The binder covers a patch of helix and loop on a SpoIIAA-like protein from Aliiroseovarius. Nonpolar side chains lie exposed along a helix, flanked by charged and polar groups, and a neighbouring loop presents a proline, an arginine and its own backbone.

Target sequence: MYTATYFDDQKFLLIRCSAHARFASLTARIAEWVIAIDAPRGRRVLVDLRQLRTIDRPNEGPAEYVQMQRKLLRDYPAASKLALLAPRPEIFVLARIFEQSAQDHVPTEIDVFRNGADALAFLGVAAEDVDDFVRSLGDGRRLD

The binder is a nanobody, which starts as: EVQLVESGGGLVQAGGSLRLSCVASGITVSINILAWYRQPPGNERDWVATIWGGITIYADSVKGRFTVSRDNAKNTLYLQMNSLEPEDTATYYCWDFNNKIWGQGTLVTVSS

Predicted structure:
């Protein structure tokens, strides 16, 4: 299950996934919320996968995955940062596949992290704990 | 019926090279997401490298030294390990992400 919350004052988008996901759904959800929101450039995106336990095997081949990603992320806004937080090894590999596939056609800095402090640092946030930081932002607006 | 069989492990001196093989059956190596993991003695399994079509990804500790590749005709995944260090000593496993199947492992020992 995916959720998305945008914090307008901080230009911070939080995407979370828990329990179970389909392989291609990560790209589709990022496209839906990053591109669909009418927000200023320079946003910071955290994709929090810490609670994701299992992923279905892909239905598509690798070439089809890259073509899908290129199509869905065509309008990705420049001058932003995207951090994927995936401490579980299996999920980390999925996040790296996303990052590597996007490298040549998404005009943003993308990186993958196993711990929250490093992910926040990449996004320019000096905090140790993701949940504490998110609570400090107050209310956001849901995009789901 | 999915099976992954690793081979090519052994004893090698630091600075040396070794090539591991993972022969697959019941899957197609050009289609599935395949990975190498390693388990150092007394430690958890650590991810080493992944290959999926033209996508290859490496752990920071092995970048520039290890290369993952495949031979589609032989349905075989390879791990070429160069500039080996004692810290690379581990049992190396082939992993099929699509079916969640491990191989039996092959032991690599790197001596000083």

Residues are numbered sequentially along each chain, not by an antibody scheme. All structures and binding effects here are computed, not measured, and may be mistaken. Each variant is made from, and compared with, the parent sequence, meaning the best design so far.

The first variant combines T56→P in CDR2 with F97→H in CDR3. Binder T56 has no lasting contact, while F97 rests against target F23, I55 and E90. In the prediction, the pair appears to compromise binding severely. No reliable bound arrangement emerges, so the cause is uncertain: histidine may be too polar for this site, or proline may distort CDR2.

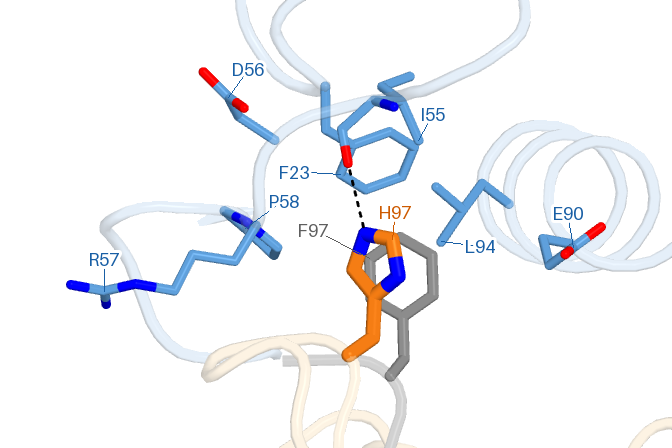
Binder F97→H near target F23, I55, E90 and L94, with the old side chain gray, the new one orange and target residues blue. These views use one predicted model apiece and draw its polar contacts as dashes; the text goes by what most predictions agree on, which may be fewer bonds.

I33→L in CDR1 comes with W52→D in CDR2. Both original residues touch target F23, P58 and I97, and the tryptophan also spans G61, P62 and Y65. With these substitutions, the modelled interaction is badly undermined, and the binder cannot be placed with confidence. Trading a broad ring for a small charged group is the likelier cause, though the leucine may contribute.

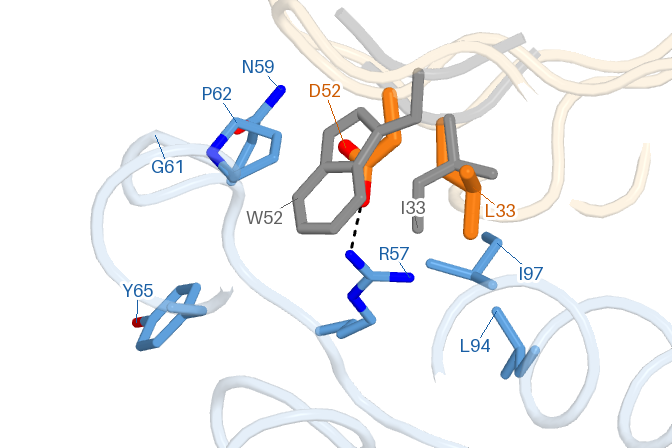
Binder W52→D and I33→L, with target G61, P62, Y65 and I97.

I57→D replaces a CDR2 side chain that lies against target R96, I97 and Q100. After the substitution, predicted affinity is about the same, and the parent sequence stays. The aspartate leaves target I97 but keeps the other two neighbours and forms a salt bridge with R96; elsewhere, binder F97 loses target I55. The charge pair plausibly just repays the lost packing.

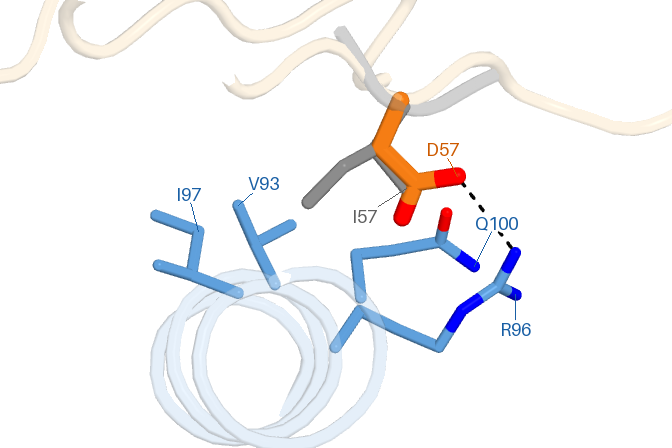
Binder I57→D beside target R96, I97 and Q100.

Another variant joins I57→E to I55→Y. Binder I55 only grazes target V66, Q100 and S101, near where I57 meets target R96, I97 and Q100. The model indicates that the pair greatly weakens the interface, and it yields no dependable pose. Since position 57 tolerates aspartate, suspicion falls on the bulky tyrosine, although the longer glutamate cannot be cleared.

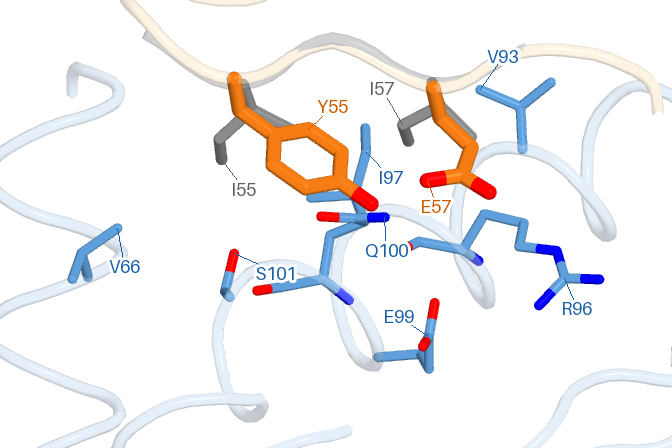
Binder I57→E and I55→Y, laid onto the earlier design's pose, near target V66, R96, Q100 and S101.

N98→R alters a CDR3 residue that leans on target R57. As computed, it appears to compromise binding, and the starting design remains the parent sequence. The new contacts are too uncertain to read, but repulsion between two arginines is a reasonable inference.

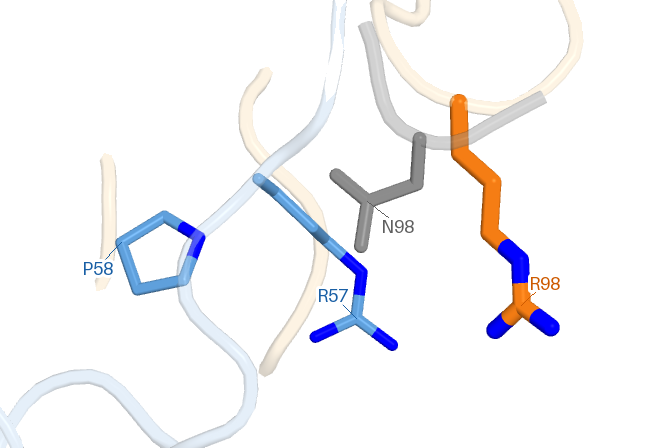
Binder N98→R with target R57 and P58.

N98→Y changes the same neighbour of target R57, while K100→G removes a binder lysine that brushes target I55 and E90. Owing to the pair, the predicted interaction is reinforced, and both substitutions enter the parent sequence. The tyrosine reaches target P58 as well as R57, and the glycine makes no persistent contact. An aromatic face suits proline rings and the flat end of arginine, which may explain the gain, though removing the lysine could also help.

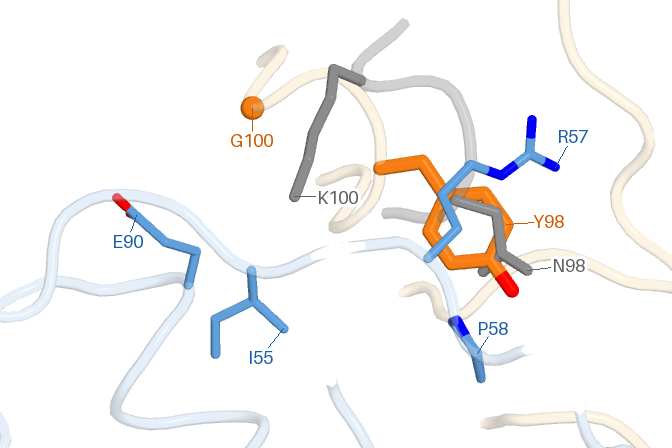
Binder N98→Y and K100→G among target I55, R57, P58 and E90.

Y58→W is paired with F97→Y. Binder Y58 makes a backbone hydrogen bond to target Q100, and F97 now sits against target I55, E90 and L94. After these changes, the expected affinity is lower, and neither is kept. W58 preserves the backbone bond, while Y97 contacts target E90 and L94 and hydrogen-bonds to the backbone of target I55. That bond may not repay the cost of stripping water from a hydroxyl, but the tryptophan's share is unknown.

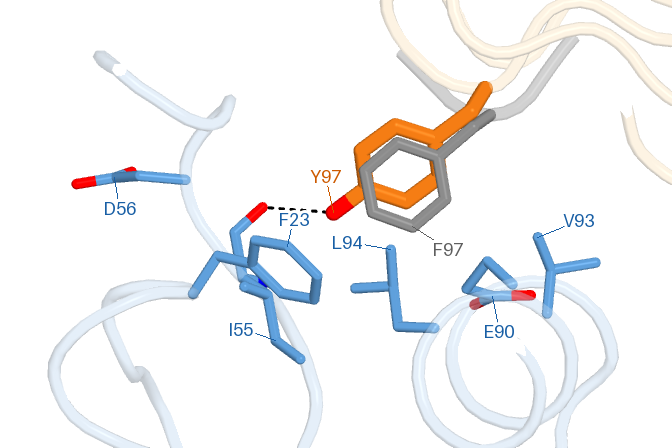
Binder F97→Y with target I55, E90 and L94.

F97→L changes that phenylalanine alone, again between target I55, E90 and L94. According to the model, it strengthens the interface, and the variant becomes the parent sequence. Leucine keeps target E90 and L94 and exchanges I55 for V93. A smaller, branched hydrocarbon seems to fit the helix surface better than a flat ring does.

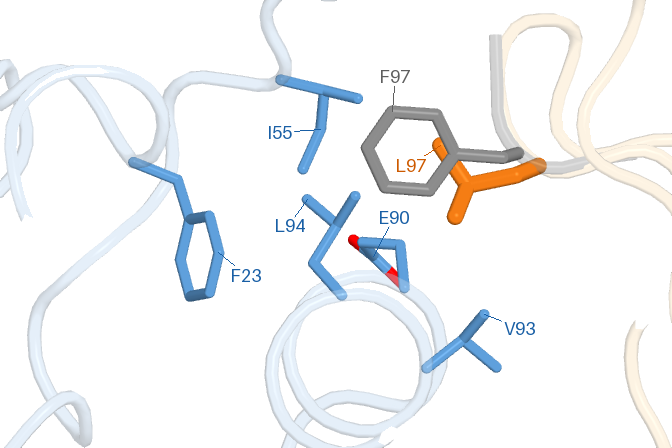
Binder F97→L with target I55, E90, V93 and L94.

I55→L and L97→I each move a side-chain branch without changing size. In the parent sequence, binder I55 touches target P62, and L97 touches target E90, V93 and L94. Together they appear to boost predicted binding, and both are carried forward. Each keeps the same partners, while binder W95 loses target V93, so the contacts do not explain the gain. A subtly better fit at either position is possible.

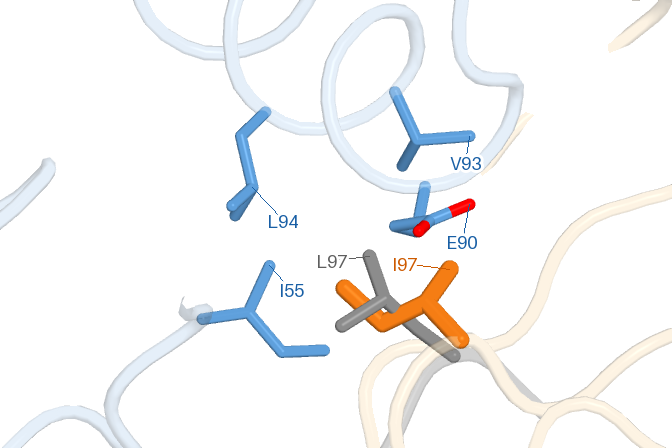
Binder L97→I against target E90, V93 and L94.

G54→Y and Y58→F both fall in CDR2, where the glycine skims target P62 and the tyrosine has its backbone bond to target Q100. The computed interaction is essentially undisturbed by the pair, which is not adopted. Y54 lies against target P62 and A63, and F58 retains the bond, as a main-chain contact can when its side chain changes. The added packing may be too exposed to count for much.

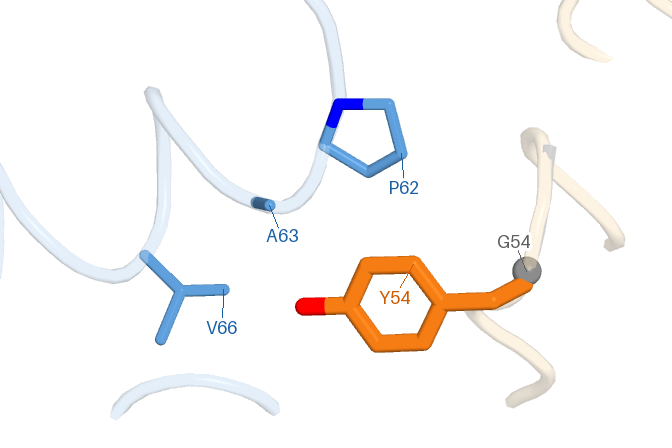
Binder G54→Y near target P62, A63 and V66.

N32→S, at a CDR1 residue in slight contact with target R57, accompanies Y58→E, at the backbone link to target Q100. Afterwards, the modelled affinity is much the same, and the parent sequence stands. Neither new residue holds a steady contact. Binder I33 gains target P58, and L55 shifts from target P62 to I97. Either the backbone bond contributes little or these adjustments offset its loss.

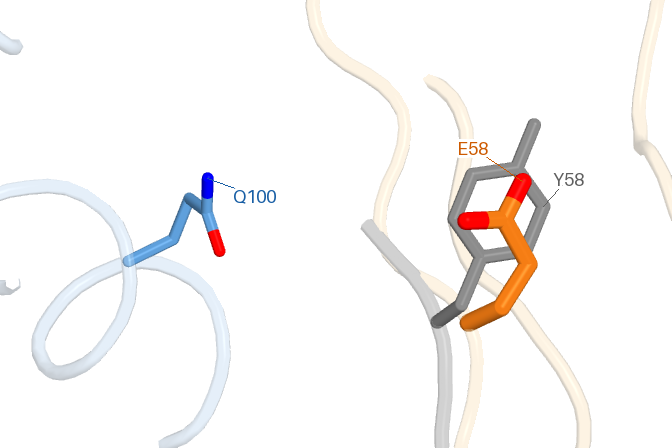
Binder Y58→E with target Q100.

T50→S removes a methyl group and Y98→F a hydroxyl. Binder T50 touches target V93 and I97; Y98 now lies along target I55, D56 and R57 and hydrogen-bonds to the D56 backbone. The model suggests that the pair leaves the interface about as strong, and neither is retained. Serine scarcely reaches target V93, while phenylalanine loses the bond, keeps the loop packing and, like binder I33, gains target P58. Small losses and gains probably cancel.

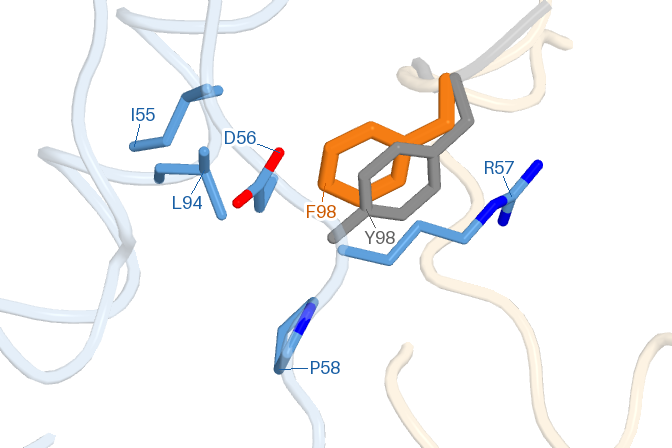
Binder Y98→F along target I55, D56, R57 and P58.

W52→Y is combined with Y98→D. The tryptophan covers target P58, G61, P62, Y65 and I97, and Y98 lines the target loop from I55 to R57. In the calculation, the pair appears to compromise binding heavily. Y52 gains target R57 but loses G61 and Y65. D98 trades its loop contacts for a salt bridge with target R57, to which binder I31 adds a backbone hydrogen bond. These polar links apparently cannot replace broad aromatic packing, though the damage cannot be assigned to one site.

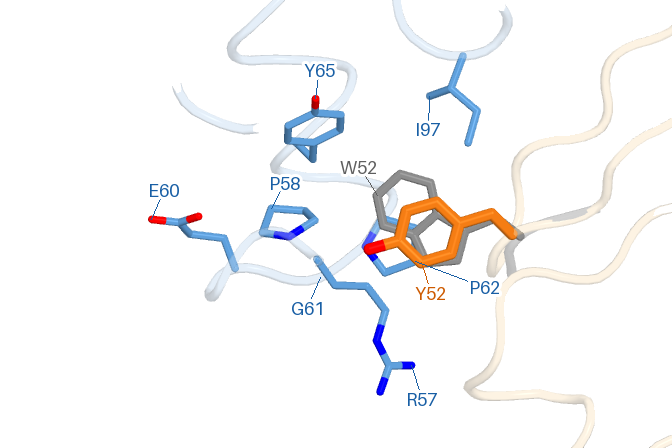
Binder W52→Y among target R57, P58, G61, P62, Y65 and I97.

W52→T shrinks the same wide-reaching tryptophan, and L55→M replaces the binder leucine resting on target P62. As a result, the predicted interaction is severely undermined. Threonine retains only target I97, methionine turns to target V66 and Q100, and binder Y58 loses its backbone bond. Uncovering the target surface from P58 to Y65 is the probable cause, in line with the other variants lacking the tryptophan.

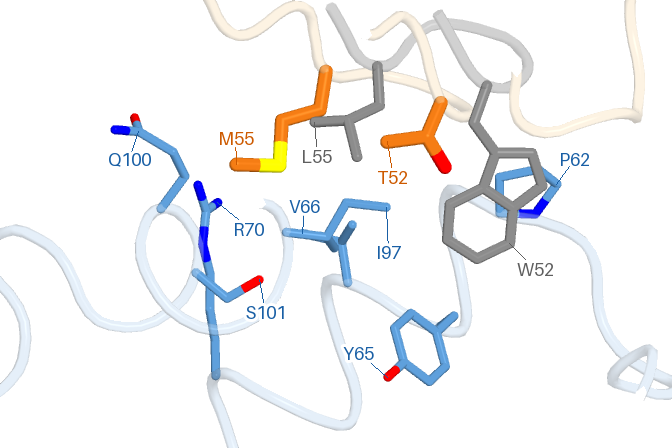
Binder W52→T and L55→M, with target P62, Y65, V66, I97 and Q100.

I57→Q puts an amide where the binder isoleucine meets target R96, I97 and Q100. After it, the computed affinity is about level, and the parent sequence is unchanged. Glutamine stays against target R96 and Q100 and hydrogen-bonds to the R96 backbone, but both it and binder T50 lose target I97. The backbone bond to target Q100 passes from binder Y58 to T56, and I33 gains target P58. As with aspartate, a polar contact seems to compensate for a nonpolar one.

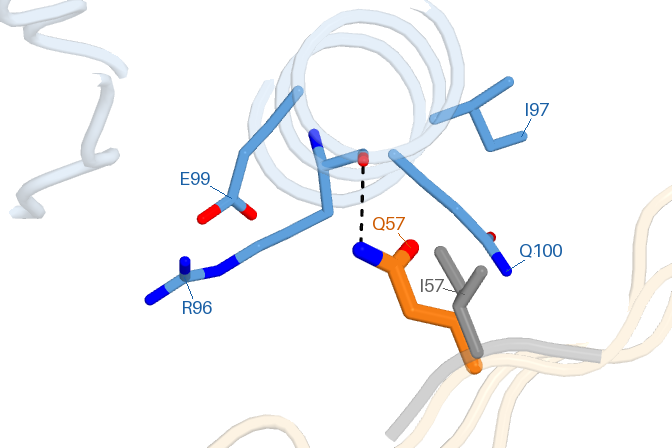
Binder I57→Q beside target R96, I97 and Q100.

Y98→F, made alone, removes the hydroxyl from the ring that lines target I55, D56 and R57. By the model's account, it leaves the strength of the interface intact, and tyrosine stays. The hydrogen bond to target D56 disappears, binder F98 and I33 gain target P58, and T50 loses target I97. The ring therefore seems to matter more than its hydroxyl.

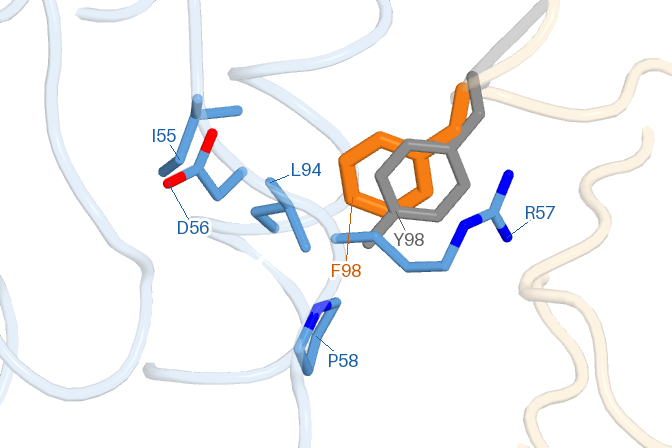
Binder Y98→F with target I55, D56, R57, P58 and L94.

The best design overall carries I55→L, F97→I (by way of leucine), N98→Y and K100→G. It is predicted to bind far better than the starting nanobody, and its interface is modelled with confidence.

Final sequence: EVQLVESGGGLVQAGGSLRLSCVASGITVSINILAWYRQPPGNERDWVATIWGGLTIYADSVKGRFTVSRDNAKNTLYLQMNSLEPEDTATYYCWDIYNGIWGQGTLVTVSS

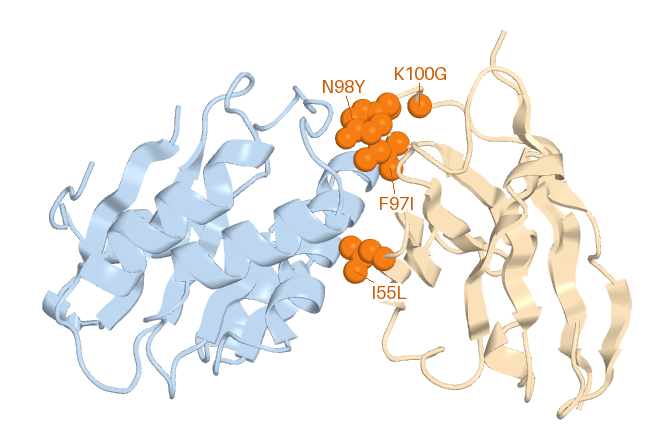
The whole final complex, with the target pale blue, the binder pale orange and side chains that differ from the start as orange spheres.

Against this target, the predictions favor aromatic faces on the loop and compact hydrocarbons on the helix. Binder position 52 is best left as tryptophan, spanning target P58, G61, P62, Y65 and I97; every variant replacing it fares far worse, although each carries a second substitution. Position 98 suits tyrosine or phenylalanine along target I55 to R57. Position 97 suits leucine or isoleucine against target E90, V93 and L94, and the best design pairs isoleucine there with leucine at 55, on target P62.

Around this centre lie contacts that no variant tests. Binder Y37, W95 and W102 gather at target P89, W47 meets target F92 and R96, and E44 and D46 form salt bridges with target R114. Binder position 57 accepts isoleucine, aspartate or glutamine about equally, and positions 32, 50, 54 and 58 show some latitude.

The predictions argue against arginine at binder position 98 and, less directly because the evidence comes from paired substitutions, against aspartate at 98, polar rings at 97, tyrosine at 55 and proline at 56. They favor preserving well-fitted nonpolar contact over exchanging it for a new salt bridge or hydrogen bond.